The target is a DinB-like domain-containing protein from the Bacteroidota/Chlorobiota group.

Target sequence: MTARPRPEEYAPFYAGYIDAVPDVDLFETLETQPVELDQLLAEADPDYAYEPGKWAVLQVIQHMADTERVFAFRALWWARGETSPLAGFDQDDWMPHAPEQSLGEAFTEFLAIRASTLALFQPLAPEAWGRGGEASGHHMTVRAAAWVLAGHVEHHTRILRERYGLG

Starting minibinder sequence: SVAEETLEFMKKLGAFSEKELAEFEEDAKGFSEAQLKFLLLTLRRSKEQGFSPEQIKGIALSIVQIFKIQNANR

The two are predicted to dock like this:
Amino acid sequence: MTARPRPEEYAPFYAGYIDAVPDVDLFETLETQPVELDQLLAEADPDYAYEPGKWAVLQVIQHMADTERVFAFRALWWARGETSPLAGFDQDDWMPHAPEQSLGEAFTEFLAIRASTLALFQPLAPEAWGRGGEASGHHMTVRAAAWVLAGHVEHHTRILRERYGLG
Amino acid sequence: SVAEETLEFMKKLGAFSEKELAEFEEDAKGFSEAQLKFLLLTLRRSKEQGFSPEQIKGIALSIVQIFKIQNANR
Repeated sequence: MTARPRPEEYAPFYAGYIDAVPDVDLFETLETQPVELDQLLAEADPDYAYEPGKWAVLQVIQHMADTERVFAFRALWWARGETSPLAGFDQDDWMPHAPEQSLGEAFTEFLAIRASTLALFQPLAPEAWGRGGEASGHHMTVRAAAWVLAGHVEHHTRILRERYGLG
Repeated sequence: SVAEETLEFMKKLGAFSEKELAEFEEDAKGFSEAQLKFLLLTLRRSKEQGFSPEQIKGIALSIVQIFKIQNANR
């Protein structure tokens, strides 16, 4: 059920995200990540970017929320047996359309999204985790989508800590 | 403890009956520290963003149920 996806369950591009997920129960990771992120954001300047052309802290949080919604939707689609191909998305095309929000508003939205993610995955039957389909021209399973969304948060949390100097 | 902090938050919110608070206190015995921290964090941030006490209660009850089901499946 919460076993790490096998390589054939996702495009090689996602391997780095999946590998970043700690070797503990996935649901424990999903429950812990928001708390760690909140600690990083306690003194953050929402408008800070570590060099020209990089996202501000606020935009990183908005991107994390958007990406979680995308991967949760893909997981839902395939868990319900849909196999029609899904489009990809380009985060740089989305960012200009991001709403005007405070960091607190964006992070509270992220918390609500994560609660929804937990509700989506927790009741899934064991066989649903292996279902999948095509997104961005590549096969992915429900299991892989769950690990990718967790690993995406791990990736950006690490960048916030290491490049933005948070924490 | 995080459980005690969460209970105090819920009491001050004023939206929970005595019965509901007692039920939470019992349910929380089965929650991990991570689960309790996530719950408390979510409630605090929702209040900061202007959610009403009744909206925050609905959020709390939903998250508590998620964790009860999660823990029953372990």

All structures and binding outcomes here are computed predictions, not laboratory measurements.

Round 1 puts Gln49Asn into the binder's third helix, and the target is predicted to find it a looser partner. Gln49 lies against the target's Gly104, Glu105 and Thr108. The shorter Asn hydrogen-bonds to Thr108 and the Glu105 backbone but keeps packing only against Glu105, so glutamine's reach may matter more than the added bonds. The starting design remains the reference, the best design so far.

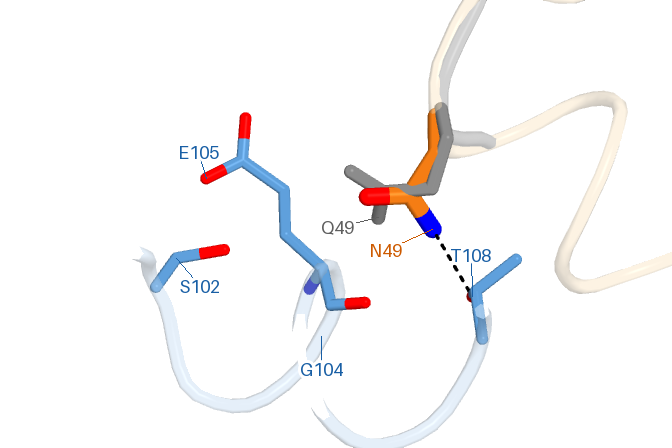
Gln49Asn beside the target's Gly104, Glu105 and Thr108, with the old side chain in gray, the new one in orange and target residues in blue. In every panel, a dashed line is a polar contact in that particular model; the discussion ignores those that don't recur across predictions.

Round 2 tries Ser46Phe, and of the reference and the variant, the better predicted binder is the variant. Ser46, also in the third helix, only grazes the target's Thr108, whereas the phenyl ring rests against it, probably covering surface that serine leaves exposed. The variant becomes the reference.

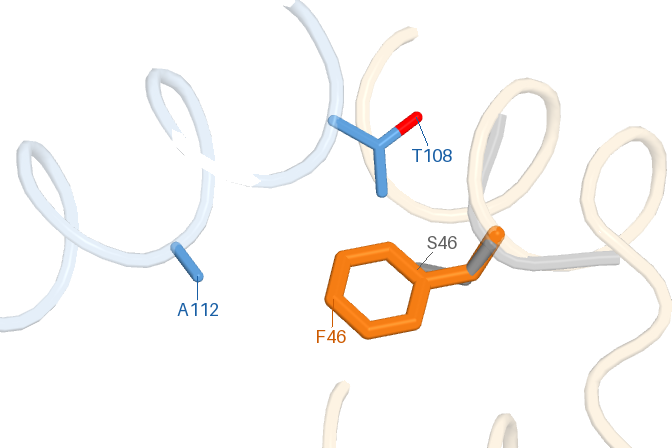
Ser46Phe with the target's Thr108 and Ala112.

Round 3 pairs Thr42Lys with Gln70Val: likely a far poorer binder than the reference. The binder's Thr42 sits at the edge of the target's Leu111, and its Gln70, in the fourth helix, lies against the target's Phe27 and Gln122. The variant cannot be placed reliably on the target, so there are no new contacts to interpret. Both swaps are dropped, with neither singled out.

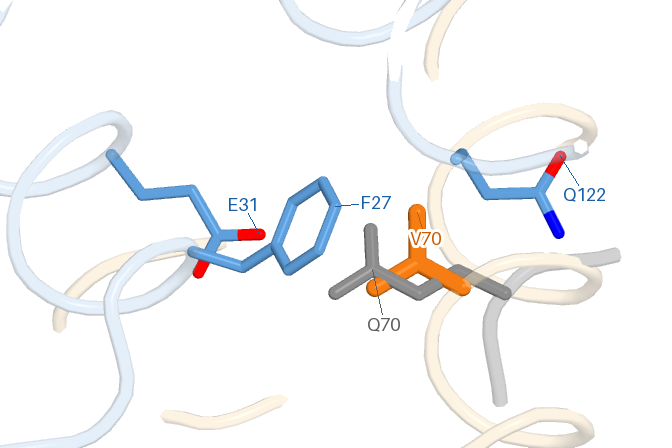
Gln70Val with the target's Phe27, Glu31 and Gln122.

In round 4 the binder takes Leu41Ile and Ile69Leu, and the target is expected to find it a tighter partner. Ile41 keeps leucine's contacts with the target's Pro34, Val35 and Asp38 but gives up Phe107 and Leu111. Ile69 packs against the target's Gln122, while Leu69 meets it through a backbone hydrogen bond, also present in the starting design. These contacts do not explain the gain, and neither swap can be credited alone. Both enter the reference.

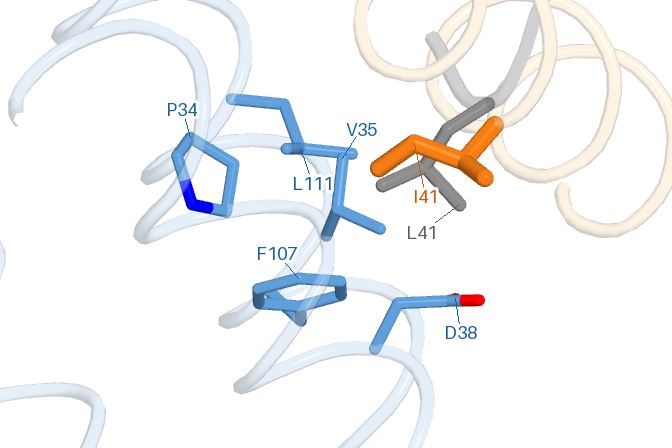
Leu41Ile with the target's Pro34, Val35, Asp38, Phe107 and Leu111.

Round 5 combines Ala34Lys with Gln49Asn, and between this variant and the reference, the predictions prefer the reference. The binder's Ala34 hardly reaches the target's Glu31 and Thr32, while Lys34 forms a salt bridge with the target's Glu28. Asn49 again trades packing on Thr108 for hydrogen bonds to that residue and the Glu105 backbone. Given round 1, Asn49 could account for the decline, leaving the lysine's value unknown. Neither is kept.

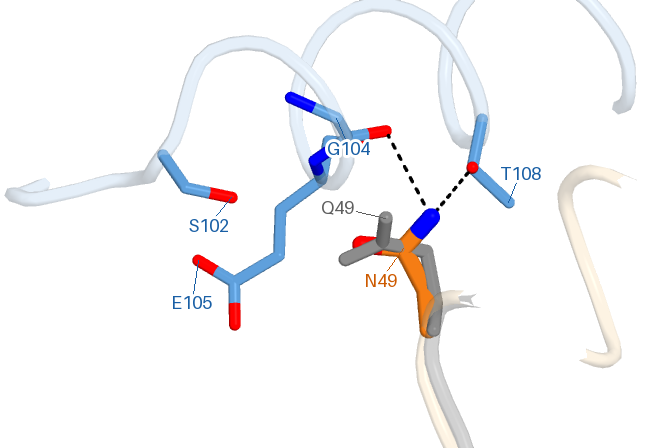
Gln49Asn with the target's Ser102, Gly104, Glu105 and Thr108.

Round 6 makes Ile66Thr in the fourth helix: likely a better binder than the reference. Ile66 touches the target's Leu118 and Ala119, and the smaller Thr only Leu118. However, the binder's Ile63 now reaches the target's Ala115, and Leu69 packs against Gln122. Less bulk may let this helix settle more closely along the target. Thr66 joins the reference.

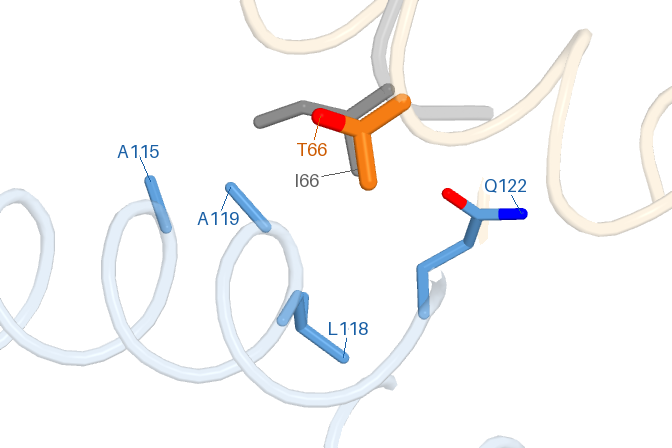
Ile66Thr with the target's Ala115, Leu118, Ala119 and Gln122.

With Gln35Arg in round 7, the binder is predicted to be a looser partner for the target. Gln35, in the third helix, hydrogen-bonds to the target's Glu31, and Arg makes a salt bridge instead. Elsewhere the binder's Ile41 gains Leu111, but Leu69 stops packing on Gln122 and Gln70 leaves Phe27. The charges match, yet the longer side chain may unsettle the fourth helix. The reference stands.

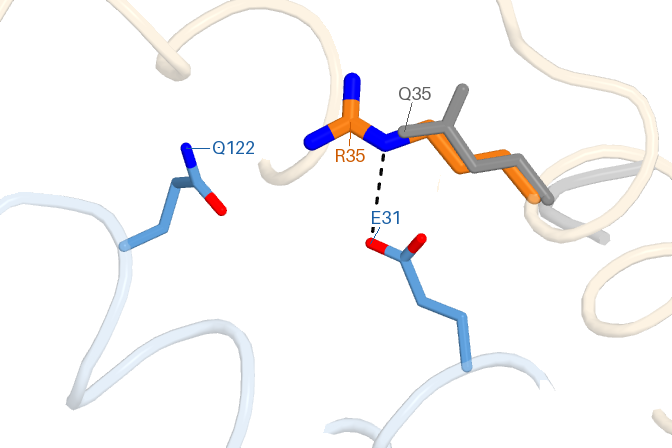
Gln35Arg with the target's Glu31 and Gln122.

Round 8 tests Gln35Leu, and the better predicted binder of the two is the reference, by a wide margin. Leucine still touches the target's Glu31 but cannot hydrogen-bond to it. The binder's Ile41 and Thr42 pick up Leu111, while packing is lost between Ile41 and Val35, Phe67 and Glu31, and Leu69 and Gln122. Together with round 7, this suggests that Glu31 needs a hydrogen-bond donor of about glutamine's size. Gln35 stays.

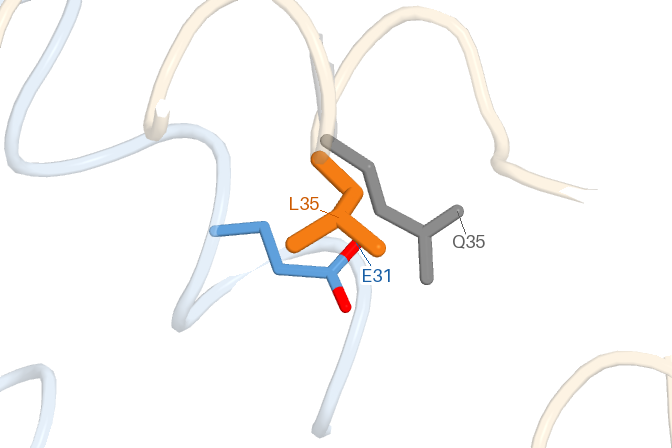
Gln35Leu with the target's Glu31.

Round 9 brings Gln49Asp and Leu69Tyr: likely a much weaker binder than the reference. Asp49 keeps touching the target's Glu105 and Thr108, but loses Gly104 and sets a negative charge close to that of Glu105. Tyr69 preserves leucine's packing and backbone hydrogen bond with Gln122. Repulsion is a plausible cause, though the tyrosine may contribute. Both are discarded.

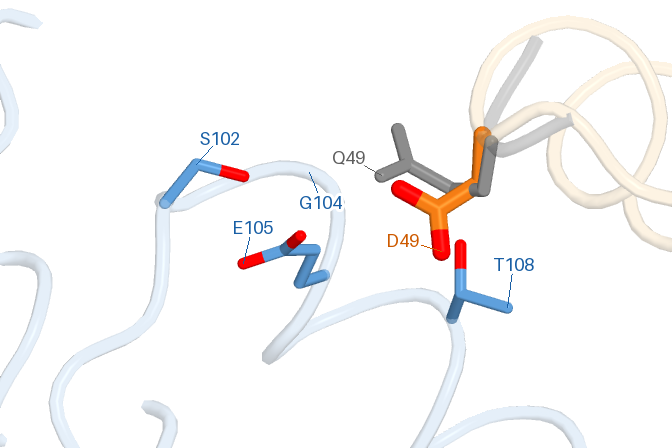
Gln49Asp with the target's Gly104, Glu105 and Thr108.

Round 10 introduces Phe51Gln, and the target is expected to find the binder an essentially unchanged partner. Phe51 sits in a binder loop and just brushes the target's Thr108, and Gln51 makes no lasting contact. The position seems peripheral to binding, and the reference keeps Phe51.

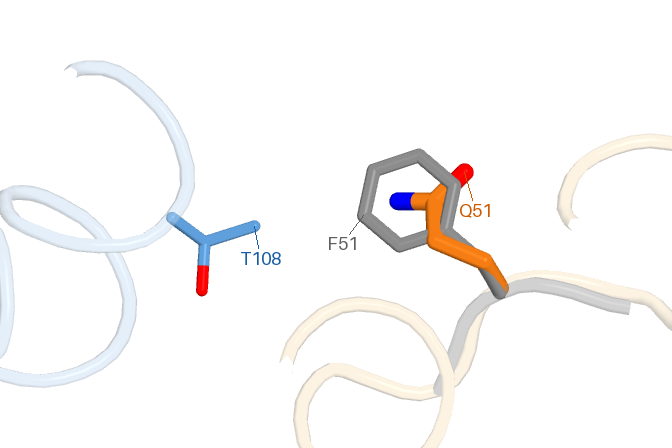
Phe51Gln with the target's Thr108.

Round 11 sets Phe67Tyr against the reference, and the reference is the better predicted binder. Either ring packs from the fourth helix against the target's Glu31. With tyrosine, the binder's Thr66 gains contact with Gln122, but Gln35 loses its hydrogen bond to Glu31. The added hydroxyl may disturb that neighboring pair, and the swap is not kept.

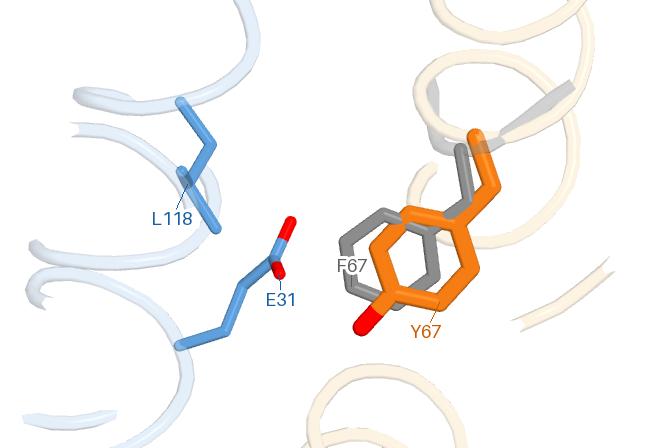
Phe67Tyr with the target's Glu31 and Leu118.

Round 12 joins Ile41Val with Phe67Arg: likely a poorer binder than the reference. The smaller Val41 keeps the target's Asp38 and gains Leu111, but lets go of Pro34 and Val35. Arg67 adds a salt bridge to the target's Glu31, while the binder loses Gln35's hydrogen bond to that residue and Leu69's packing on Gln122. Either swap could be responsible, and both are dropped.

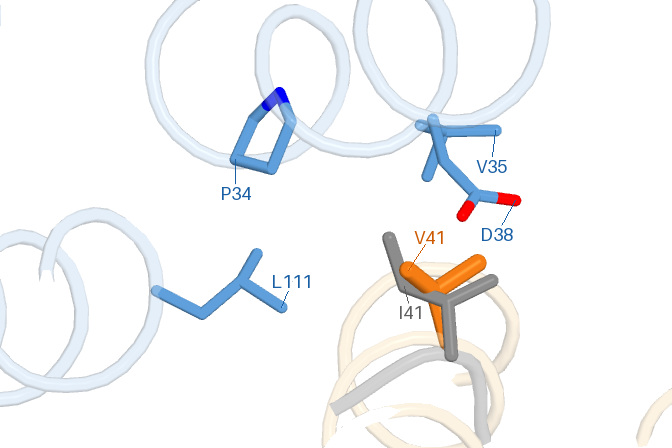
Ile41Val with the target's Pro34, Val35, Asp38 and Leu111.

Given Phe67Val and Leu69His in round 13, the binder is modelled as a looser partner for the target. Val67 no longer holds the target's Glu31 as the ring does. His69 retains leucine's contacts with Gln122, which the binder's Thr66 now also touches. Valine may be too short, but its effect cannot be separated from the histidine's. The reference is unchanged.

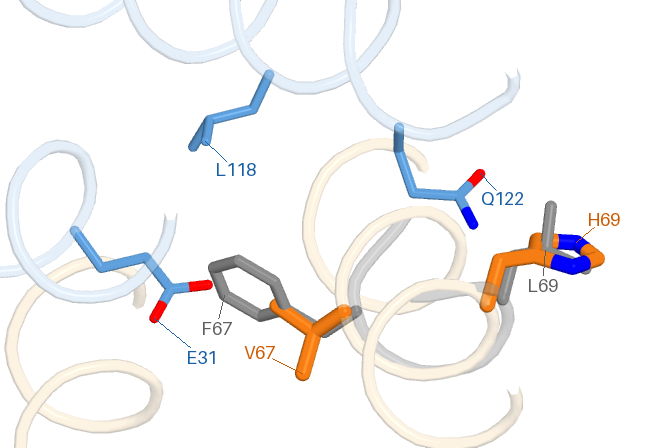
Leu69His and Phe67Val with the target's Glu31, Leu118 and Gln122.

Round 14 tries Leu69Trp, and of the pair, the predictions favor the reference. The backbone hydrogen bond to the target's Gln122 survives, as it does not need a particular side chain, but leucine's packing there is lost. The bulky indole probably fits this spot less well, so Leu69 stays.

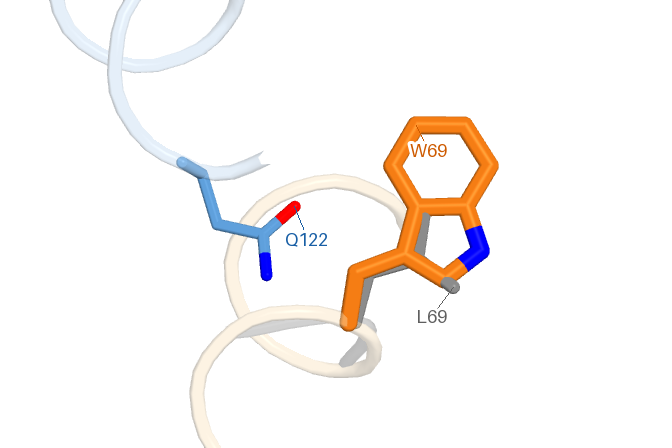
Leu69Trp with the target's Gln122.

Round 15 couples Gln35Arg with Arg45Phe: likely a far poorer binder than the reference. Arg35 again replaces the hydrogen bond to the target's Glu31 with a salt bridge, and the binder's Ile41 gains Leu111. Phe45, in the third helix, packs on the target's Phe107 and Leu111 as arginine does, but cannot form its salt bridge with Asp38. The drop exceeds that for Gln35Arg alone, suggesting that this bridge matters. Neither swap is kept.

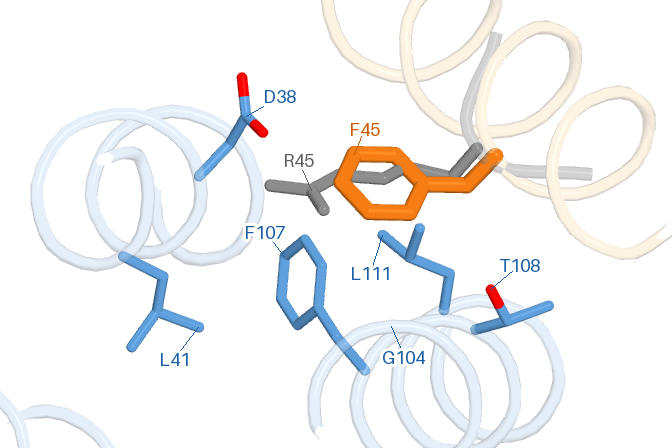
Arg45Phe with the target's Asp38, Phe107 and Leu111.

Round 16 makes Phe38Tyr and Phe67Met, and the target is predicted to find this binder a looser partner. The binder's Phe38 nestles among the target's Pro34, Arg114, Ala115 and Leu118, whereas Tyr38 trades Arg114 and Ala115 for Glu31. Met67 only skims Glu31, where the ring packs. The binder's Ile41 gains Leu111 and Thr66 gains Gln122. The hydroxyl may suit this largely nonpolar patch poorly, though the methionine could equally be the cause. The reference stands.

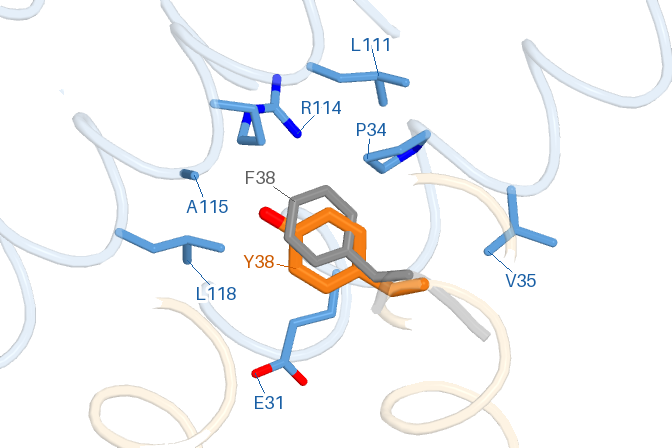
Phe38Tyr with the target's Glu31, Pro34, Arg114, Ala115 and Leu118.

The best design overall is the reference from round 6. It carries Leu41Ile, Ser46Phe, Ile66Thr and Ile69Leu, has a confidently modelled interface, and is predicted to bind far better than the start.

Final sequence: SVAEETLEFMKKLGAFSEKELAEFEEDAKGFSEAQLKFLLITLRRFKEQGFSPEQIKGIALSIVQTFKLQNANR

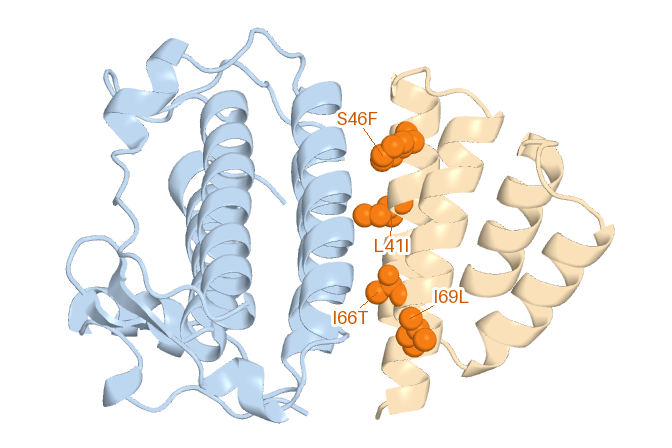
The final complex, with the target in pale blue, the binder in pale orange and side chains that differ from the start as orange spheres.

Against this target, the predictions favor a binder whose third helix combines nonpolar packing with well-placed polar groups. Phe38 covers the target's patch from Pro34 to Leu118, Ile41 meets Pro34, Val35 and Asp38, and Phe46 covers Thr108. Gln35 donates a hydrogen bond to the target's Glu31, Arg45 supplies a positive charge for Asp38, and the long, neutral Gln49 spans Gly104 to Thr108.

On the binder's fourth helix, they favor a small Thr66 against the target's Leu118, a plain aromatic Phe67 against Glu31 and an aliphatic Leu69 against Gln122, with Gln70 reaching Phe27, Glu31 and Gln122. Support for positions 38, 41, 45 and 70 comes only from paired swaps and is less certain.

The predictions argue against a shorter or acidic side chain at binder position 49, leucine or arginine at 35, tyrosine at 67 and tryptophan at 69. No variant adding a salt bridge to the target's Glu28 or Glu31 comes out ahead, so preserving the existing fit around Glu31 looks more promising than adding charge.